Redesigning a minibinder for a thioesterase domain

The target is a polyketide synthase thioesterase domain-containing protein from Streptomycetaceae.

Target sequence: MVNEGNGAPRDVVAFPGAGAFGGEFRALRGALPSGARLAALQYPGRAAAPPGPTSFEDLVTACAARICDRPGPPCVLLGHSFGAFVAYATASALQAAGTGVAALVVVGADAPDRVRPPVEAARSREATRAYLGGIGDDVLGQVPDDEWREIVVDTAWWDLVLLTAFPGPARVRLRCPVLAVRGRDDPITADDRMSAWAGTTVGGFASASLPGGHTDVLSSPEFLTRVSPLVTRSVVGTTGTTGATDAPGPAAEGPAPG

Starting binder: MTFRELVRELLEAFDDAQDRYFRSGNEDLFADFVRDFRDEAIALLRRAGVKNKKAYEILDADPDDFADVFDVEDRLKEVVRELAKDRR

All structures and binding changes here are computed predictions, not experimental observations.

Problem: Suppose V7H is introduced into the binder's first helix. What happens to binding?

Solution: It is predicted to weaken, so V7 stays. Both side chains rest against the target's W148 and I151, so the contacts alone don't explain it. A larger, polar ring may suit this greasy spot less well than valine.

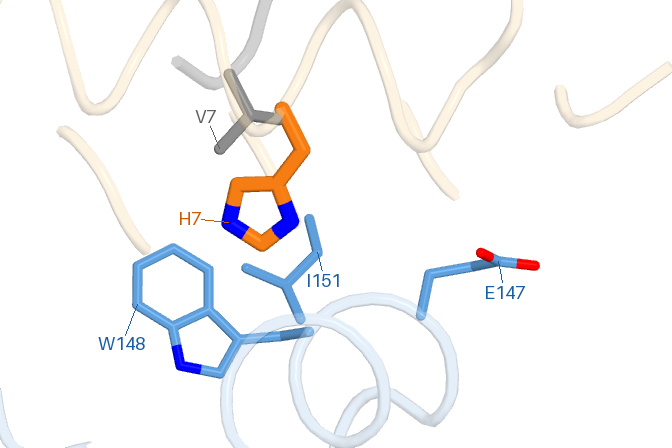
V7H beside target E147, W148 and I151, with the old side chain gray, the new one orange and the target's residues blue. Dashes in these pictures mark polar contacts in a single prediction; the text follows the consensus of the predictions, so the two can differ.

Problem: How would you characterise the impact of L11I, also in the first helix, on the bound state?

Solution: The bound state is predicted to be stabilised, and this becomes the best design so far. Leucine touches target F21 and W148, while isoleucine touches F21 and Q42. Its branching close to the backbone may fit better while keeping the position hydrophobic.

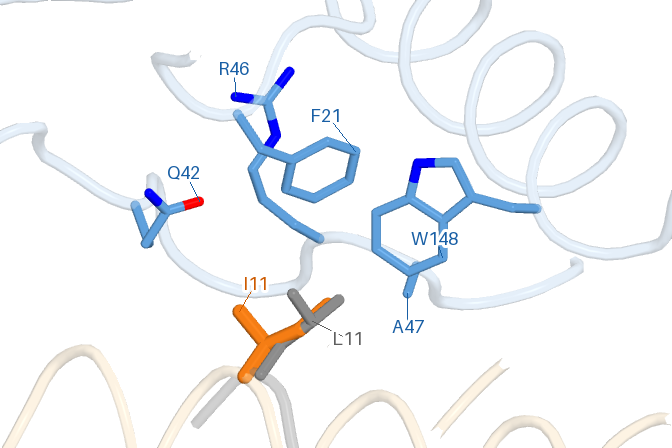
L11I with target F21, Q42, R46, A47 and W148.

Problem: True or false: F70Q, in the fourth helix, makes the binder weaker.

Solution: True, it is predicted to be far weaker, so F70 stays. The ring lies across target G22, G23, F25, R26, R29, L38 and A40. Glutamine reaches only R26, and the binder shifts. This patch seems to need a broad, flat side chain.

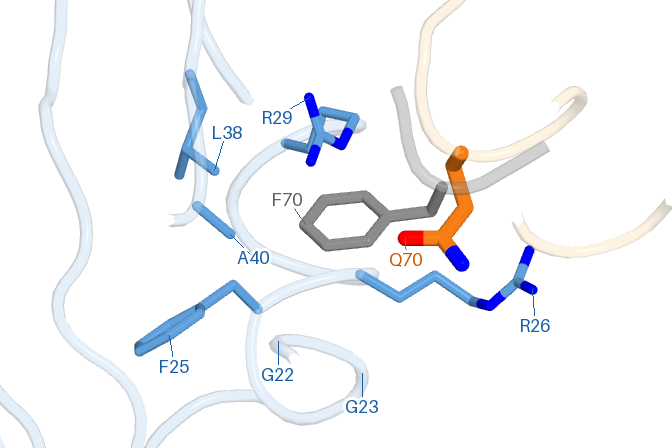
F70Q with target G22, G23, F25, R26, R29, L38 and A40.

Problem: Do R4Q, V7T and D15W together give better affinity than the best design so far?

Solution: No, predicted affinity is about equal, and none is kept. Along the first helix, Q4 trades a salt bridge with target D154 for a hydrogen bond to E147, and T7 touches target W148 and I151. W15 gives up a salt bridge to target R66 and a hydrogen bond to Q42, lying instead against F21, Q42, R46 and A47. The binder moves, and gains may be offsetting losses.

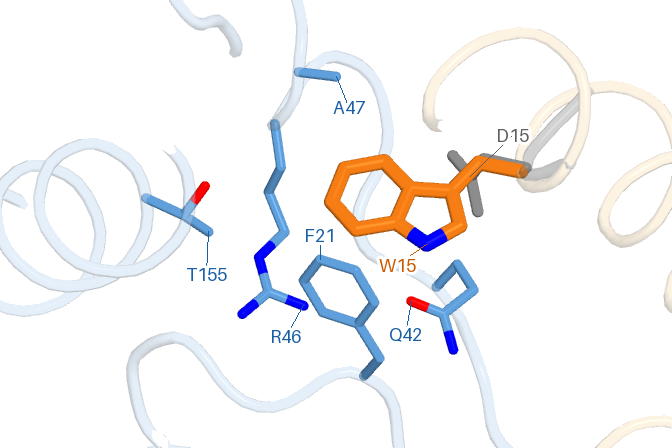
D15W with target F21, Q42, R46, A47 and T155, the old binder laid onto the new pose.

Problem: Tell me whether the variant with E12Q, F22N and E73Q gains or loses affinity.

Solution: It gains predicted affinity, and all three changes carry forward. Near the end of the first helix, F22 leans on target D11, V13, A39, R70 and C75. N22 keeps A39 and hydrogen bonds to the target's A40 backbone and to R70. Q73, in the fourth helix, turns a simple contact with target F21 into a hydrogen bond to its backbone, while Q12 only grazes target A47. Amides pair well with exposed backbone, but the binder also shifts, and no single change can take the credit.

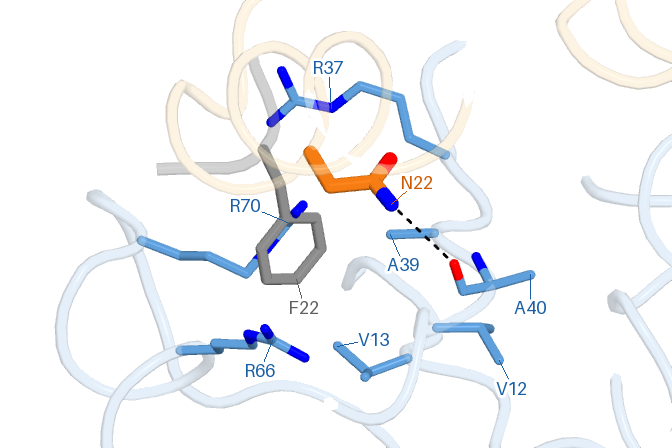
F22N with target V12, V13, R37, A39, A40, R66 and R70.

Problem: If R8F were adopted, would it be worth keeping for binding?

Solution: No, predicted binding declines sharply. From the first helix, R8 hydrogen bonds to the target's A47 backbone and touches A49 and I151. Phenylalanine meets target R46, A47 and I151 but cannot make that bond. The binder moves, and its R4 loses a salt bridge to target E147, suggesting that R8 helps hold the helix in place.

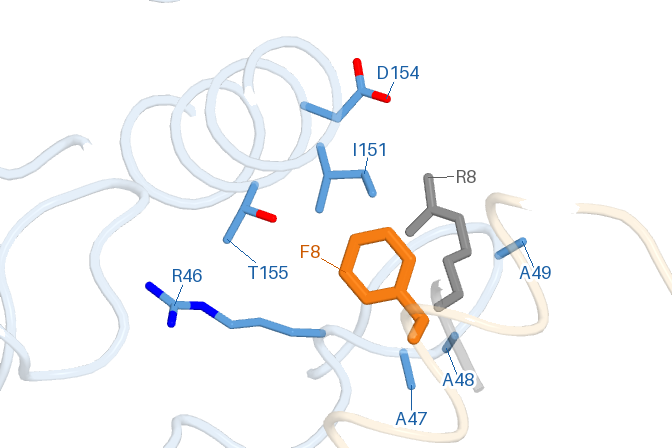
R8F with target R46, A47, A48, A49, I151, D154 and T155.

Problem: Suppose D74V is introduced into the fourth helix. What happens to binding?

Solution: It is predicted to weaken greatly, so D74 stays. The aspartate forms a salt bridge with target R26, whereas valine finds no lasting partner. Binder D68 picks up R26 instead, but that apparently does not compensate.

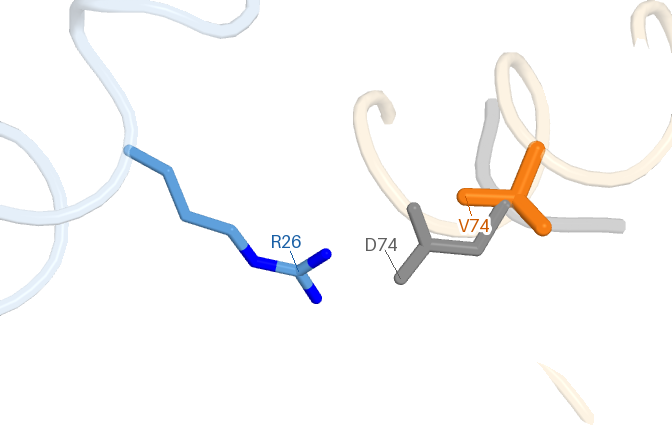
D74V with target R26.

Problem: How would you characterise the combined impact of V7M, I11G and K77M on the bound state?

Solution: It is predicted to be strongly destabilised, and the changes are dropped. M7 and G11 both lose target I151, and glycine hardly reaches W148. In the fourth helix, M77 keeps target P144 and W148 but loses lysine's hydrogen bond to the Q142 backbone. Thinner hydrophobic cover and a helix loosened by glycine are plausible causes, though the effects cannot be separated.

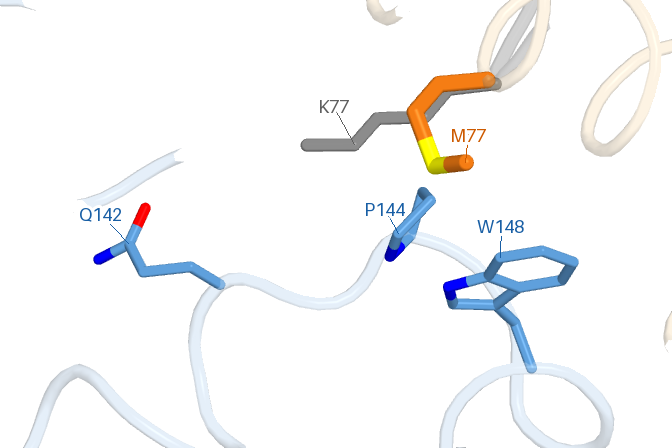
K77M with target Q142, P144 and W148.

Problem: True or false: R8M, R23W and G25E together make the binder weaker.

Solution: True, predicted binding is much weaker, so none is kept. M8 lacks arginine's hydrogen bond to target A47. At the far end of that helix, W23 abandons a salt bridge with target D69 for contact with V13, A39 and R70. In the following loop, E25 loses glycine's backbone hydrogen bond to target R37. The binder shifts, and any of these lost polar links could contribute.

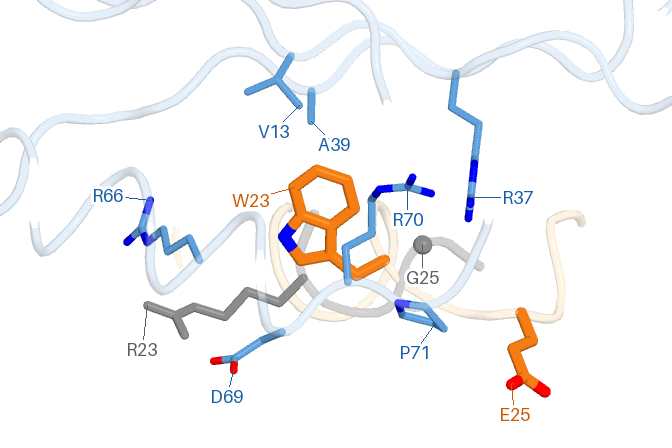
R23W and G25E with target V13, R37, A39, R66, D69, R70 and P71.

Problem: Does D68E, in the loop before the fourth helix, give better affinity than the best design so far?

Solution: No, predicted affinity is about equal, and D68 stays. Aspartate just brushes target R29, while the longer glutamate forms a salt bridge with it. Binder D71 meanwhile loses its bridge to target R26, so the two may cancel.

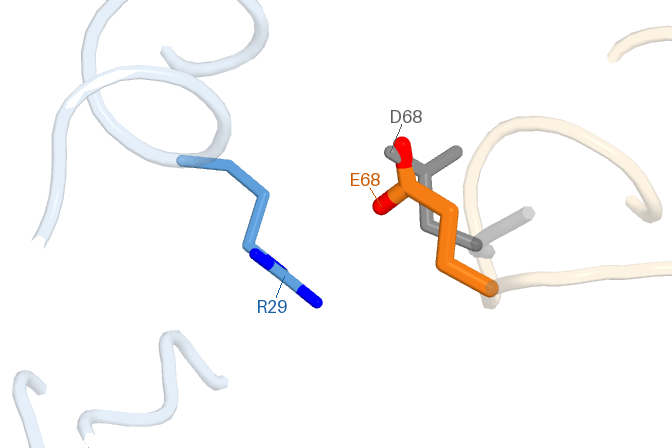
D68E with target R29.

Problem: Tell me whether the V80Q variant gains or loses affinity.

Solution: It loses predicted affinity and is set aside. From the fourth helix, valine nestles against target P144 and W148, while glutamine keeps only W148. These nonpolar rings probably prefer a compact hydrophobic neighbour.

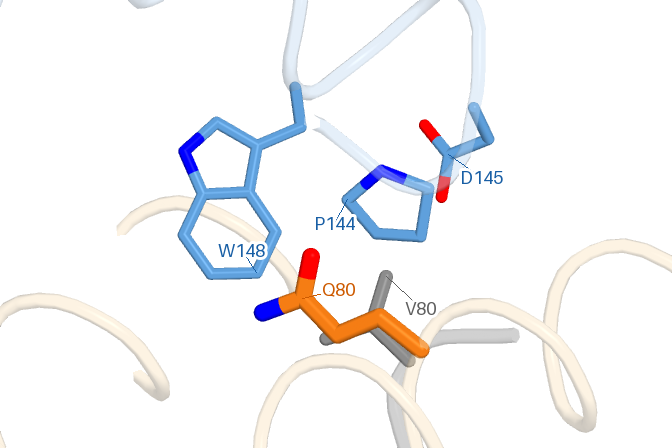
V80Q with target P144, D145 and W148.

Problem: If R81Y were adopted in the same helix, would it be worth keeping?

Solution: No, predicted binding falls steeply. Arginine touches target P144, and tyrosine adds D145 and W148. Across the interface, though, binder F3 loses target D145, and binder R4 loses contact with E147 and I151. The local contacts don't explain the drop, but the ring may crowd the first helix's partners.

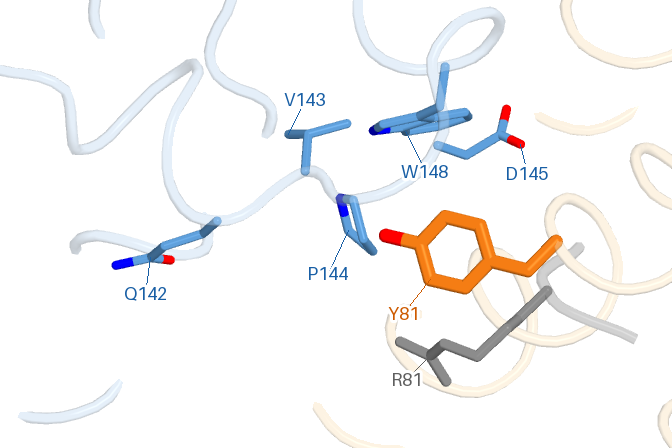
R81Y with target Q142, V143, P144, D145 and W148.

Problem: Suppose F70R is introduced into the binder. What happens to binding?

Solution: It is predicted to weaken drastically, so F70 stays. Phenylalanine covers target G23, F25, R26 and R29. With arginine, no reliable bound arrangement emerges, so there are no new contacts to read. Losing the ring and placing a positive charge beside target arginines are both likely liabilities.

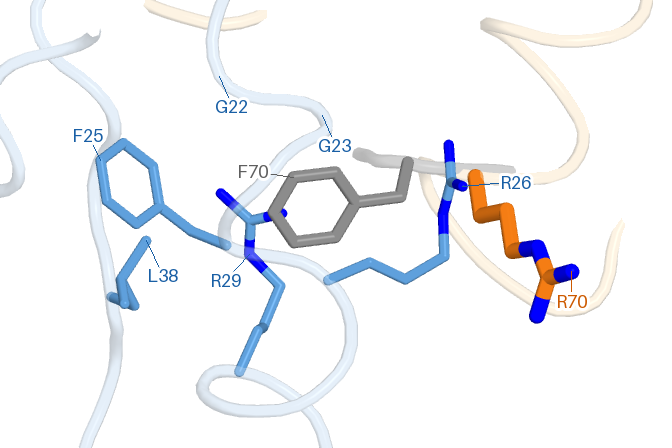
F70R with target G22, G23, F25, R26, R29 and L38.

Problem: How would you characterise the impact of R87F, near the binder's C-terminus, on the bound state?

Solution: It is predicted to be greatly destabilised, and the change is dropped. Arginine forms salt bridges with target D145 and E147, while phenylalanine settles against nothing. This acidic edge appears to favour a positive charge.

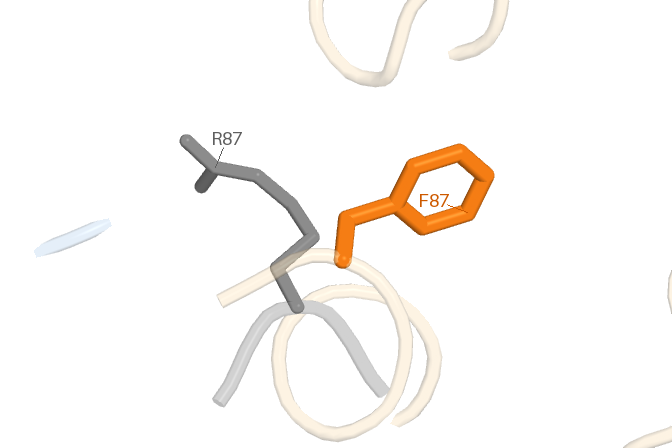
R87F, with the old binder laid onto the new pose and no target residue close enough to draw.

Problem: True or false: F70Y makes the binder weaker.

Solution: False; predicted binding barely shifts, and F70 is retained. Tyrosine still covers target F25, R26 and R29, and adds a hydrogen bond to the G22 backbone without clear benefit. Set beside the glutamine and arginine designs, this suggests that the aromatic ring is what matters.

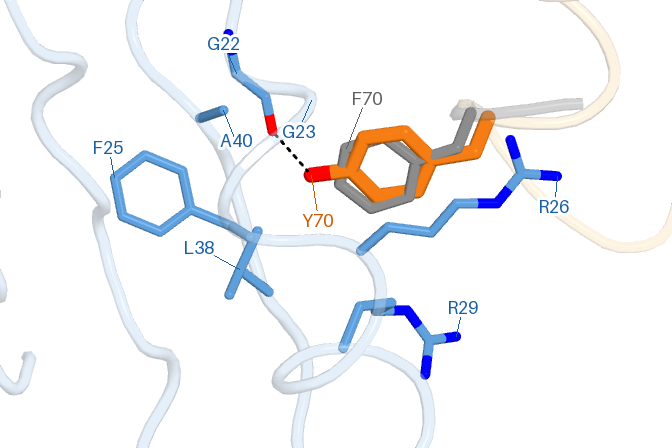
F70Y with target G22, G23, F25, R26, R29, L38 and A40.

Problem: Do R4K, Q12H and A84L together give better affinity than the best design so far?

Solution: No, predicted affinity is far poorer, and none is kept. R4 touches target E150 and I151 and forms a salt bridge with E147. K4 pairs with target D154 instead and sits near the like-charged R125. H12, like glutamine, only skims target A47, while L84 in the fourth helix meets target D145 and E147. Repulsion at K4, or a greasy leucine among acids, could be responsible, but neither is tested alone.

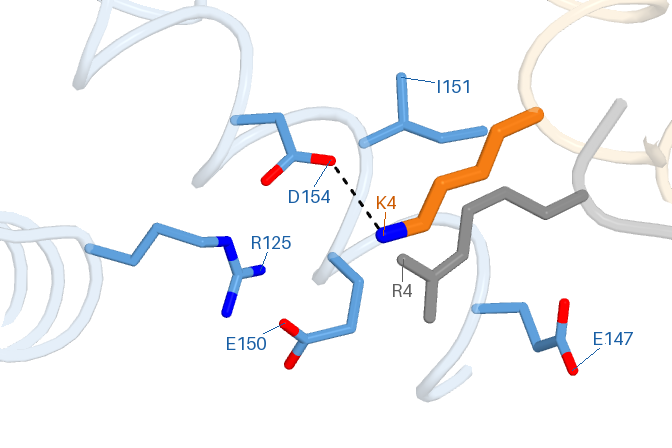
R4K with target R125, E147, E150, I151 and D154.

Problem: Tell me whether the D15L variant gains or loses affinity.

Solution: It gains predicted affinity and is kept. By now D15, midway along the first helix, has lost its original salt bridge and touches only target Q42. Leucine reaches target F21, Q42 and R46, and binder I11 regains F21. Replacing an unpaired charge with a hydrophobic side chain probably suits this spot. Tryptophan made similar contacts earlier, but accompanying changes obscured its effect.

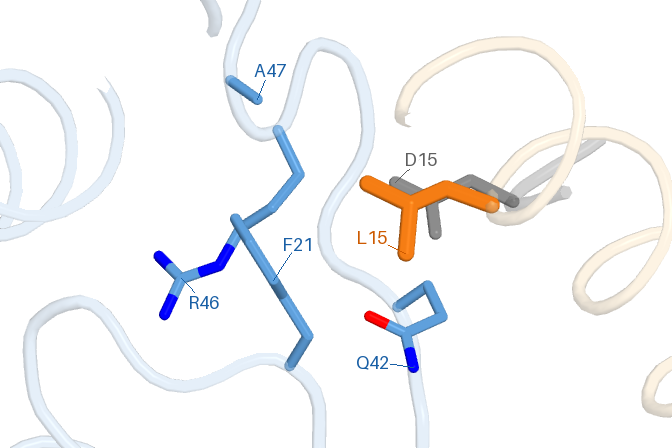
D15L with target F21, Q42, R46 and A47.

The best design overall carries L11I, E12Q, D15L, F22N and E73Q. It is predicted to bind far better than the starting binder, with a confidently modelled interface.

Final binder: MTFRELVRELIQAFLDAQDRYNRSGNEDLFADFVRDFRDEAIALLRRAGVKNKKAYEILDADPDDFADVFDVQDRLKEVVRELAKDRR

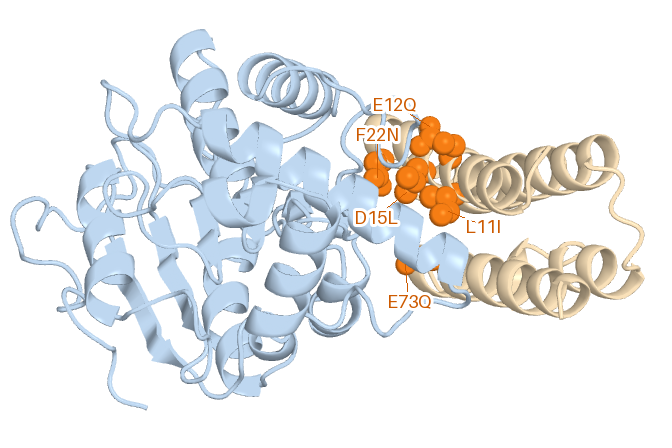
The final complex, with the target pale blue, the binder pale orange and side chains that differ from the start as orange spheres.

So what does this target want? The predictions favour a hydrophobic core of binder V7, I11, L15 and V80 against target F21, P144, W148 and I151. They also favour an aromatic ring at binder position 70, either phenylalanine or tyrosine, across target F25, R26 and R29.

Around these, they favour matched charges: binder D74 for target R26, R87 for the acidic edge at target D145 and E147, and R8 reaching the target's A47 backbone and D154. Binder R4, N22, R23, G25, Q73 and K77 add salt bridges or hydrogen bonds, though they were only changed in groups, so their individual worth is uncertain.

The predictions argue against histidine at binder position 7, glutamine at 80, glutamine or arginine at 70, tyrosine at 81, and swapping the charges at 8, 74 or 87 for hydrophobic side chains. An extra contact is no guarantee of better predicted binding, especially when others are lost elsewhere.